Designing a nanobody against a putative quinol monooxygenase

The target was a putative quinol monooxygenase from Microbacteriaceae, possibly one domain of the full protein.

Target sequence: MTYLLINKLTTQPGKRDEVTQILLTSGAAFDDQEACLMSLVSHDTNEDDVVWVQDVWTDRAAHERAMADPRMQEYVRAAIPLLAGMPEQHEIVVAGGKIPFDLG

Starting nanobody: EVQLVESGGGLVQTGGSLRLSCTASGSITNFYARGWYRQVPGTQYELVAGIYFGYIDFYEDSVKGRFTISRDNAKNTLYLQMNSLKPEDTGMYYCAGRERGESDESWGQGTQVTVSS

The predicted pose of the binder on its target:
Amino acid sequence: MTYLLINKLTTQPGKRDEVTQILLTSGAAFDDQEACLMSLVSHDTNEDDVVWVQDVWTDRAAHERAMADPRMQEYVRAAIPLLAGMPEQHEIVVAGGKIPFDLG
Amino acid sequence: EVQLVESGGGLVQTGGSLRLSCTASGSITNFYARGWYRQVPGTQYELVAGIYFGYIDFYEDSVKGRFTISRDNAKNTLYLQMNSLKPEDTGMYYCAGRERGESDESWGQGTQVTVSS
Repeated sequence: MTYLLINKLTTQPGKRDEVTQILLTSGAAFDDQEACLMSLVSHDTNEDDVVWVQDVWTDRAAHERAMADPRMQEYVRAAIPLLAGMPEQHEIVVAGGKIPFDLG
Repeated sequence: EVQLVESGGGLVQTGGSLRLSCTASGSITNFYARGWYRQVPGTQYELVAGIYFGYIDFYEDSVKGRFTISRDNAKNTLYLQMNSLKPEDTGMYYCAGRERGESDESWGQGTQVTVSS
């Protein structure tokens, strides 16, 4: 039921911070907080042009509705030319775990 | 591994049109991103147009208004309609896609597009 999406984004050289800012701005602007249970934007410790995005949604349909929002589409279009290829994506069903942590 | 095969390239005069096709050897329902890249040999690949998450069309600025990406999922085929072609559109055009859970992109072998003055 609970849907985890893991994305690995490889950016053009020198573009990681710009892509990170787009991702953080789109997350803050997104109004469907009840359906998005967690969203993390992380930098890879070994590769300077890699960003990881981990999202937890109540279900796949909630994620699909979010991606259909014109504001989200505009952020995605802004990020695409900054990437060095298509993101690697993994779709996982959450089997359980600890309560999401507070980013403080 | 799904295999991608391009067709529809050729020689055309400036202002002409071509339609590229990319047929997949199997179901494309697991692809979350598909698109067209082009390259002049010895240069970097350039993303021309893509469909992301099934919802988002992207076009590189130089082709906006001239090129249209589309798909026929029942035929496992991705299309690129190229109108008002210019000599700078000359290159090898590759169909590419990313399947969920795969660490590598799937790429076709390419189809040559040559636009003469």

The site combined a helical face (Met67, Ala68, Gln73, Val76, Arg77, Ile80 and Pro81) with a loop from Gly85 to Pro87 and the following strand, Glu88 to Glu91. The starting nanobody laid CDR2 against the helices, while CDR1 and CDR3 met the loop and strand. Residues are numbered sequentially along each chain, without an antibody numbering scheme, and every mutation was in the binder. All structures and binding effects described here were computed, and none was measured.

1. Y55L was predicted to strengthen binding greatly. In CDR2, Tyr55 had rested against target Glu64 and Met67, whereas leucine touched Ala68. A smaller aliphatic side chain may have fitted beside this helix more easily than a bulky phenol ring. The mutant became the running best.

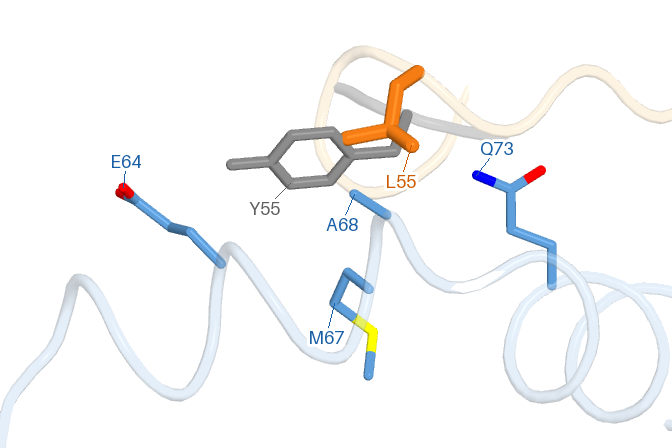
Y55L beside target Glu64, Met67, Ala68 and Gln73, with the old side chain gray, the new one orange and target residues blue. Only one of the repeated predictions is pictured each time, with dashes for its possible hydrogen bonds; the text goes by what most predictions agree on, which may be fewer bonds.

2. F53Y/E105Y had a strongly negative predicted effect and was discarded. Binder Phe53 had lain against target His63 and Met67, and Glu105 in CDR3 had touched target Met86 and hydrogen-bonded to its backbone. The mutant could not be placed reliably on the target, so neither new tyrosine could be singled out.

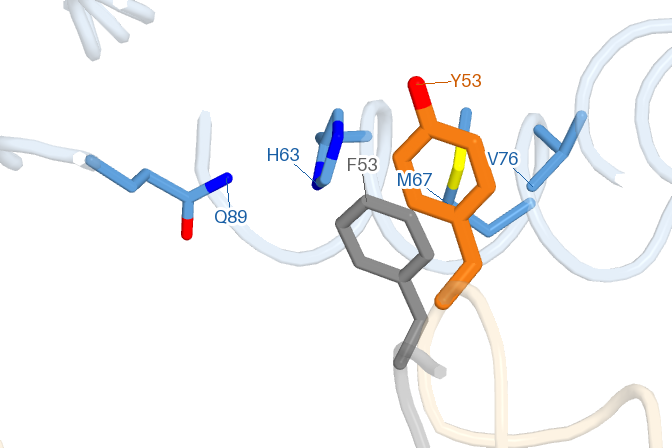
F53Y overlaid on the earlier pose, with target His63, Met67, Val76 and Gln89.

3. With L55V/R98E, predicted affinity fell sharply. Leu55 had contacted target Ala68, while Arg98 in CDR3 had stretched along target Met86, Pro87 and Glu88, hydrogen-bonding to the backbone of the first two. No dependable binding arrangement emerged. Glutamate cannot donate arginine's hydrogen bonds and might repel Glu88, although the valine could also have contributed.

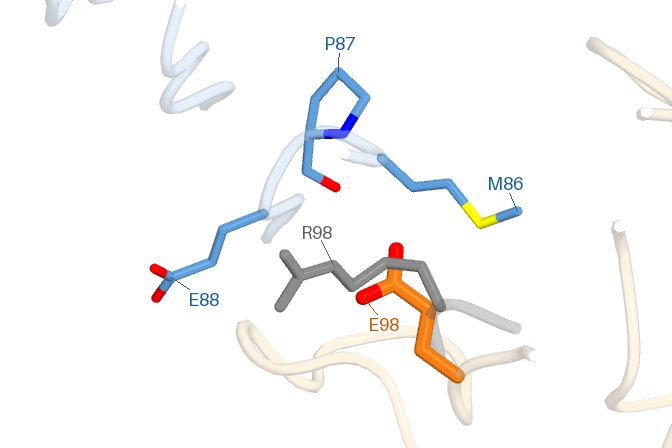
R98E superimposed on the earlier pose, near target Met86, Pro87 and Glu88.

4. Y32R/S103T was predicted to weaken binding greatly. Tyr32 in CDR1 had leaned on target Pro87 and Gln89 and hydrogen-bonded to the Pro87 backbone, whereas Ser103 in CDR3 had only grazed target Glu88. The mutant's position was uncertain. Replacing a well-engaged ring with a long, charged side chain looked the likelier cause, but that mutation was not isolated.

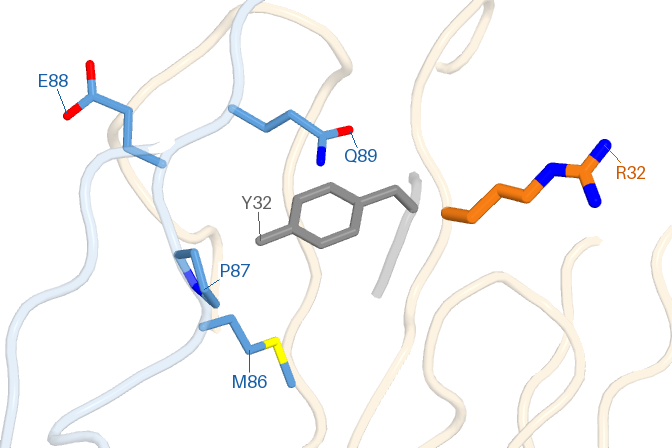
Y32R laid onto the earlier pose, alongside target Met86 through Gln89.

5. The predicted effect of Y32R/E102D/S103D was also strongly negative, again with no trustworthy placement. Binder Glu102 and Ser103 had made only glancing contact with target Glu88. Two similar losses sharing Y32R suggested that arginine suited the surface around target Pro87 poorly, though extra negative charge near Glu88 may have mattered here too.

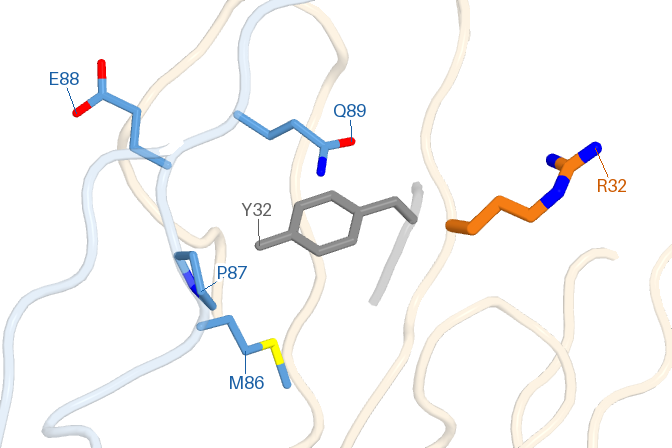
Y32R from this mutant, overlaid on the earlier pose by target Met86, Pro87, Glu88 and Gln89.

6. I56V lowered predicted affinity. Valine reached the same target residues as isoleucine, namely Gln73, Val76 and Arg77. Binder Phe53 even gained contact with target Val76, as did Leu55 with target Met67. The shorter side chain may have fitted less snugly, but the contacts did not explain the loss.

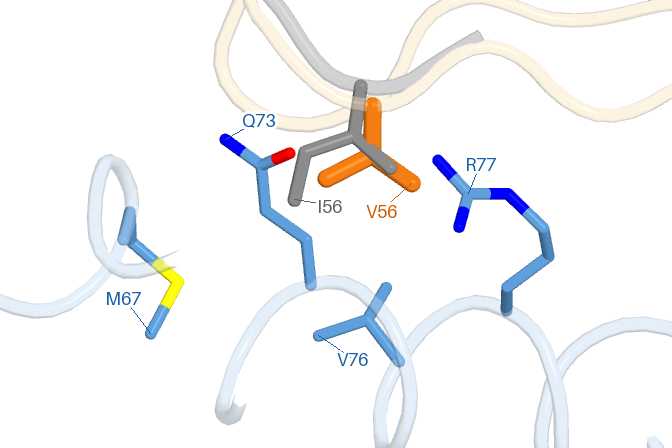
I56V among target Met67, Gln73, Val76 and Arg77.

7. Predicted affinity dropped steeply for Y52N/D57Y. In CDR2, Tyr52 had bridged target Ile80 and Met86, and Asp57 had used its backbone to hydrogen-bond to target Arg77. The mutant had no convincing docked position. A small, polar asparagine would probably cover those hydrophobic residues poorly, although harm from the new tyrosine could not be excluded.

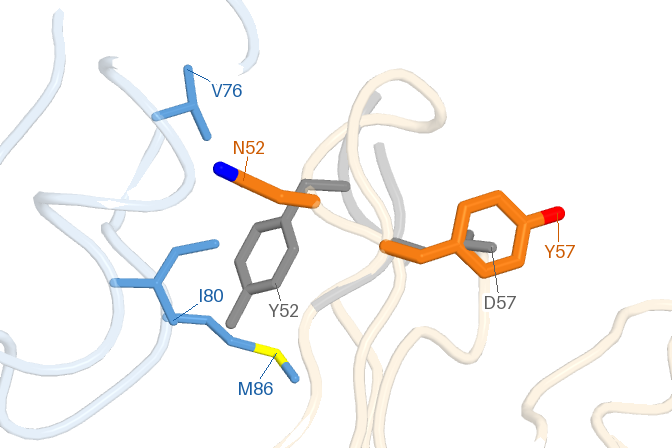
Y52N/D57Y superimposed on the earlier pose, with target Val76, Ile80 and Met86.

8. Y32I/R98F had a large negative predicted effect. Ile32 touched target Glu88 and Gln89 in place of Pro87 and Gln89, and Phe98 still lay along target Met86 to Glu88, but both positions lost their hydrogen bonds to the loop backbone. Nonpolar side chains may have covered that backbone without satisfying its polar groups. Together with mutant 3, this pointed to a role for Arg98 without proving it.

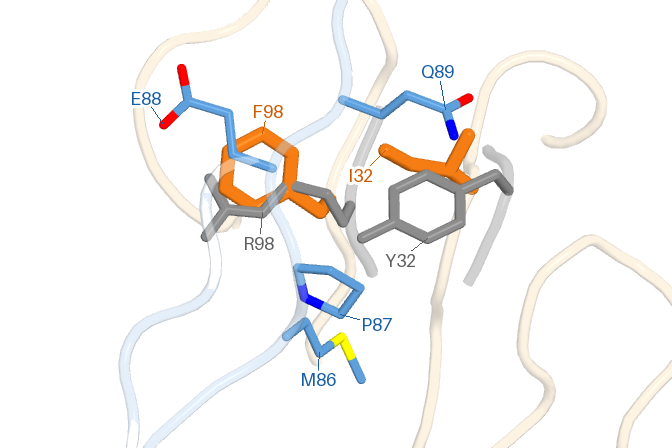
Y32I/R98F next to target Met86, Pro87, Glu88 and Gln89.

9. I56V/F58S left predicted affinity about the same. Val56 kept its position's contacts. Phe58 had covered target Ile80 and Pro81, whereas serine touched Arg77 and Ile80 and hydrogen-bonded to the Arg77 backbone. Binder Tyr32 moved its hydrogen bond from target Pro87 to Gln89, and framework Tyr37 gained one to the target Met86 backbone. These adjustments may have offset the cost of I56V seen alone. The running best still carried only Y55L.

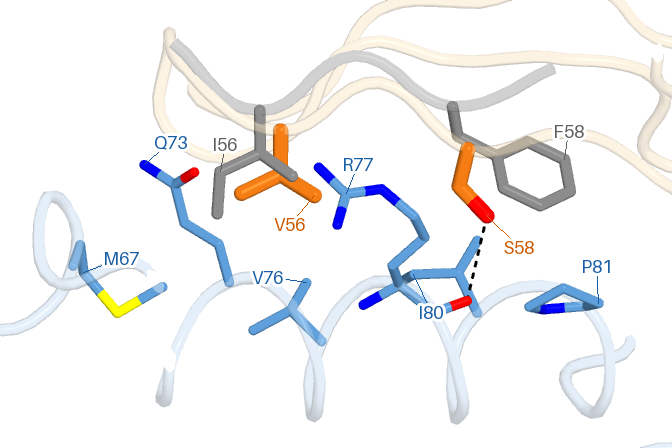
I56V/F58S with target Met67, Gln73, Val76, Arg77, Ile80 and Pro81.

10. Y32L/F53T/F58N was predicted to weaken binding. Leu32 stayed against target Pro87 and Gln89 but lacked tyrosine's hydrogen bond. Thr53 lost target His63 and scarcely reached Met67, while Asn58 kept target Ile80 but lost Pro81. The hydrogen bond from binder Asp57 to target Arg77 also disappeared, as did a salt bridge from binder Arg100 to target Glu91. Removing three rings at once probably gave up too much hydrophobic coverage.

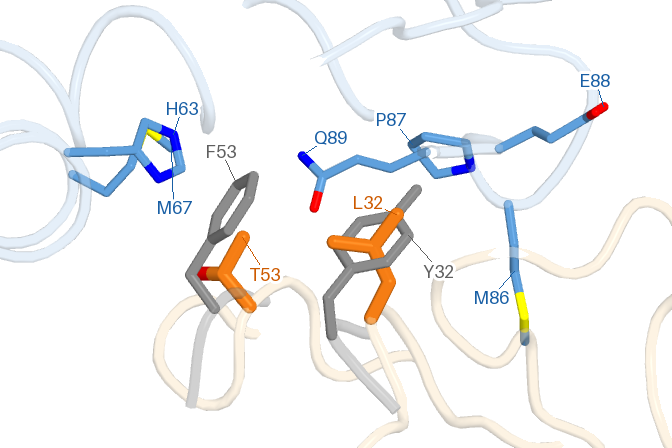
Y32L/F53T near target His63, Met67 and Met86 through Gln89.

11. With Y32A/L55S/S103P, predicted affinity rose. Ala32 retained only target Gln89, Ser55 exchanged target Ala68 for light contact with Met67 and Gln73, and Pro103 brushed target Glu88 as serine had. The gains lay elsewhere: binder Tyr37, Tyr52 and Phe53 newly reached target Met86, Pro87 and Val76, respectively, though Phe53 left His63. Smaller side chains may have let those rings settle, and proline may have stiffened CDR3. All three mutations entered the running best, with their separate shares unknown.

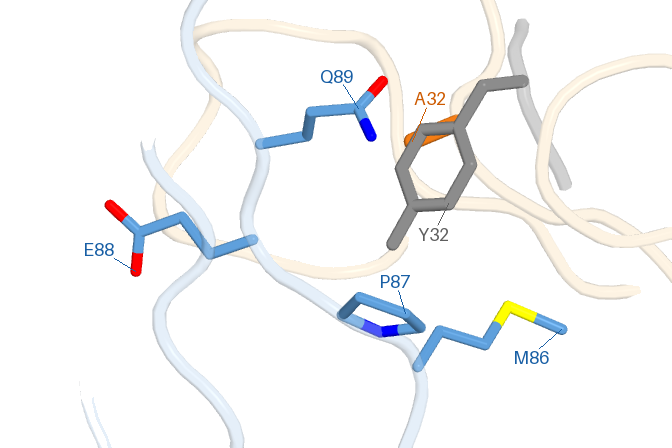
Y32A beside target Met86, Pro87, Glu88 and Gln89.

12. The predicted effect of G101N was neutral, and glycine was retained. Asparagine preserved the backbone-to-backbone hydrogen bond with target Gln89 and added a bond to the backbone of target Glu91. Meanwhile, binder Arg100 lost its hydrogen bond to Gln89, so gain and loss may have cancelled.

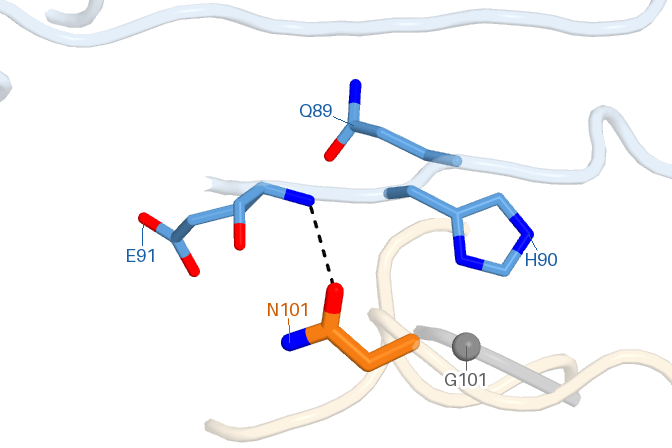
G101N along target Gln89, His90 and Glu91.

13. Y52H was predicted to weaken binding severely. Tyr52 had spanned target Ile80 and Pro87 in the running best, and with histidine the nanobody could not be positioned with any assurance. This single mutation isolated the importance of position 52. A smaller, more polar ring presumably made a poor bridge between the hydrophobic surfaces of helix and loop.

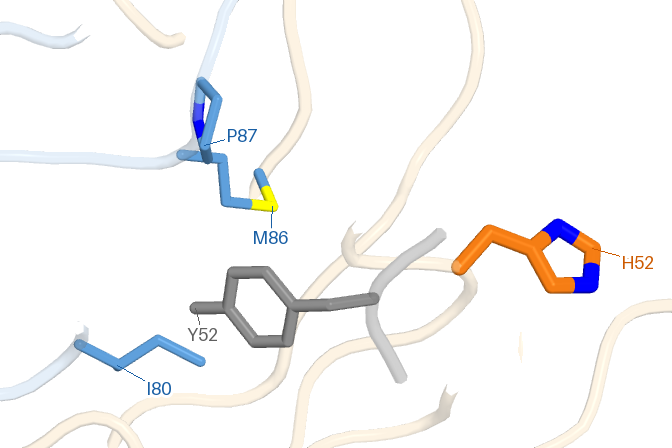
Y52H with target Ile80, Met86 and Pro87.

14. E99L/R100I had a positive predicted effect. Neither glutamate nor leucine at position 99 made lasting contact with the target. Ile100 remained against target Glu91 while giving up arginine's hydrogen bond to Gln89, and binder Ala33 gained contact with target Pro87. The contacts explained little, though the two hydrophobic residues might have favored a better-fitting CDR3 shape. Both were carried into the running best.

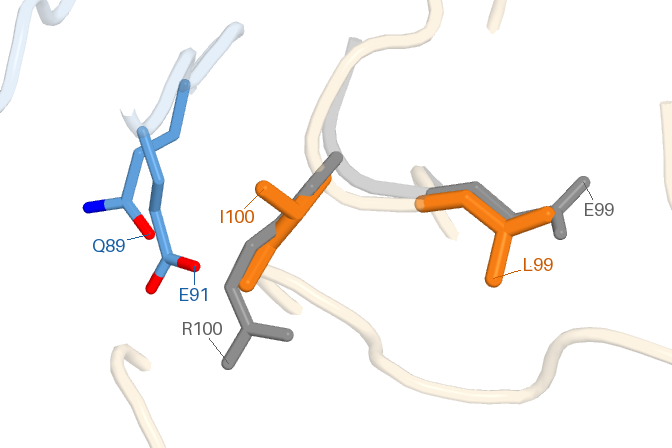
E99L/R100I shown with target Gln89 and Glu91.

15. Predicted affinity was essentially unchanged by F58Y, which was not adopted. Both rings rested on target Arg77, Ile80 and Pro81. The added hydroxyl found no hydrogen-bond partner on the target and appeared simply to be tolerated.

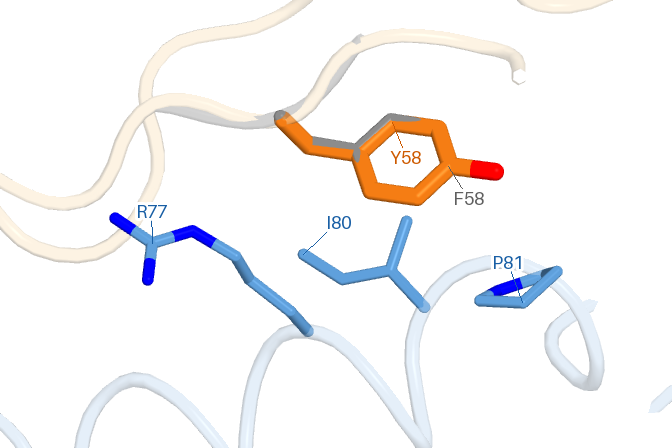
F58Y against target Arg77, Ile80 and Pro81.

16. For F53Y/S55G/D57I, the predicted effect was negative. Phe53 had reached target Met67, Val76, Pro87 and Gln89, but tyrosine met only His63 and Met67. Gly55 lost serine's faint contacts. Ile57 kept the backbone hydrogen bond to target Arg77 but lost aspartate's salt bridge, and binder Ile56 and Phe58 also parted from Arg77. A hydroxyl may have displaced the ring at 53 from its largely nonpolar seat, consistent with mutant 2, though neither mutant tested this alone.

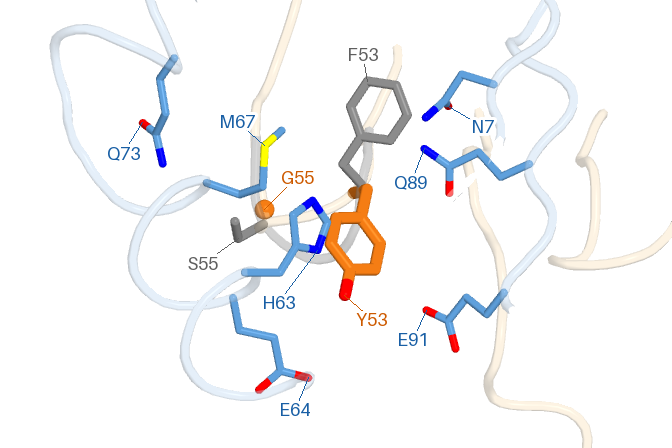
F53Y/S55G amid target residues including His63, Met67, Gln73 and Gln89.

17. D57K/F58Y made no appreciable difference to predicted affinity and was set aside. Tyr58 matched phenylalanine's contacts, and Lys57 kept the backbone hydrogen bond to target Arg77 while losing the salt bridge. Since F58Y alone had been neutral, the charge at 57 seemed to matter little, perhaps because surface salt bridges must compete with water.

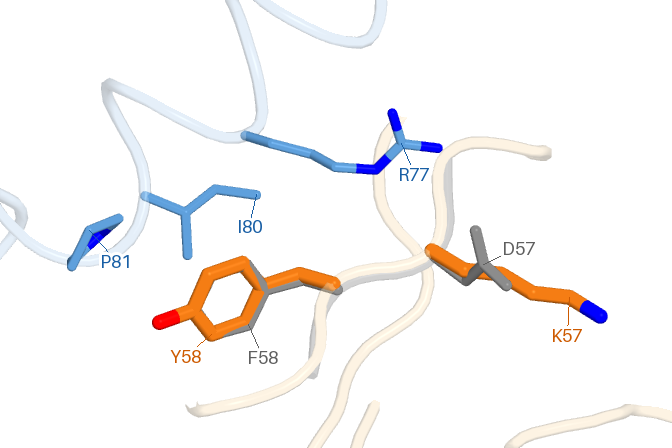
D57K/F58Y beside target Arg77, Ile80 and Pro81.

18. Predicted affinity fell a long way with Y52L/F58I. Leu52 held target Ile80 but no longer reached Pro87, and Ile58 held target Arg77 and Ile80 but lost Pro81. Binder Ala33 and Phe53 also lost Pro87, and Arg98 no longer lay against target Met86. Hydrophobicity alone was apparently insufficient, and as position 58 had tolerated serine in mutant 9, the missing ring at 52 was the likelier cause.

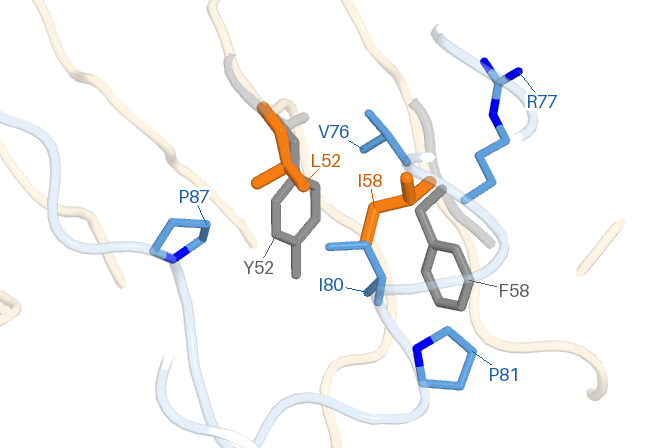
Y52L/F58I with target Val76, Arg77, Ile80, Pro81 and Pro87.

The best design overall was mutant 14, which differed from the start by Y32A/Y55S/E99L/R100I/S103P. Its predicted binding was far stronger than the starting nanobody's, and its interface was modelled with confidence.

Final nanobody: EVQLVESGGGLVQTGGSLRLSCTASGSITNFAARGWYRQVPGTQYELVAGIYFGSIDFYEDSVKGRFTISRDNAKNTLYLQMNSLKPEDTGMYYCAGRLIGEPDESWGQGTQVTVSS

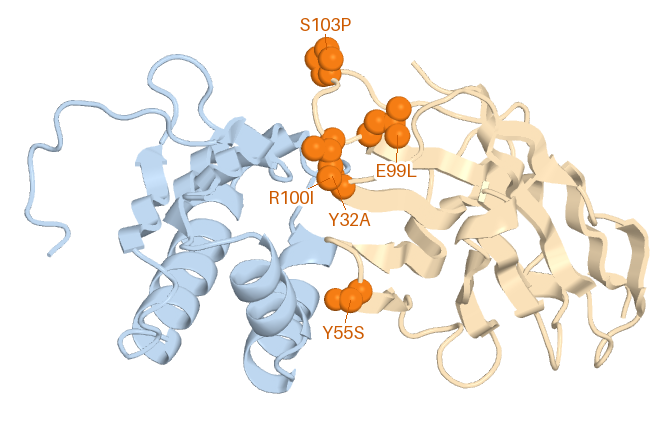
The whole final complex, with the target pale blue, the binder pale orange and side chains that differ from the start as orange spheres.

Against this target, the predictions favored a hydrophobic CDR2 spanning the helices and the loop. The clearest preference was for binder Tyr52 across target Ile80 and Pro87, since every mutant replacing it fared far worse. Isoleucine was preferred to valine at 56, against target Val76 and its neighbors, when changed alone. Phenylalanine appeared best at 53, between target Met67, Val76 and Pro87, on evidence from combined mutations. Position 58 accepted either phenylalanine or tyrosine, and serine in one combination, while position 57 bonded through its backbone and tolerated a charge reversal.

Along the loop and strand, the favored designs hydrogen-bonded to the target backbone: binder Arg98 to Met86 and Pro87, binder Glu105 to Met86, and the backbone of binder Gly101 to Gln89. The predictions also favored small residues at 32 and 55 together with proline at 103, and an aliphatic pair at 99 and 100. They argued against smaller side chains at 52 and, less directly, against arginine at 32, tyrosine or threonine at 53, and replacements for Arg98 that cannot donate hydrogen bonds.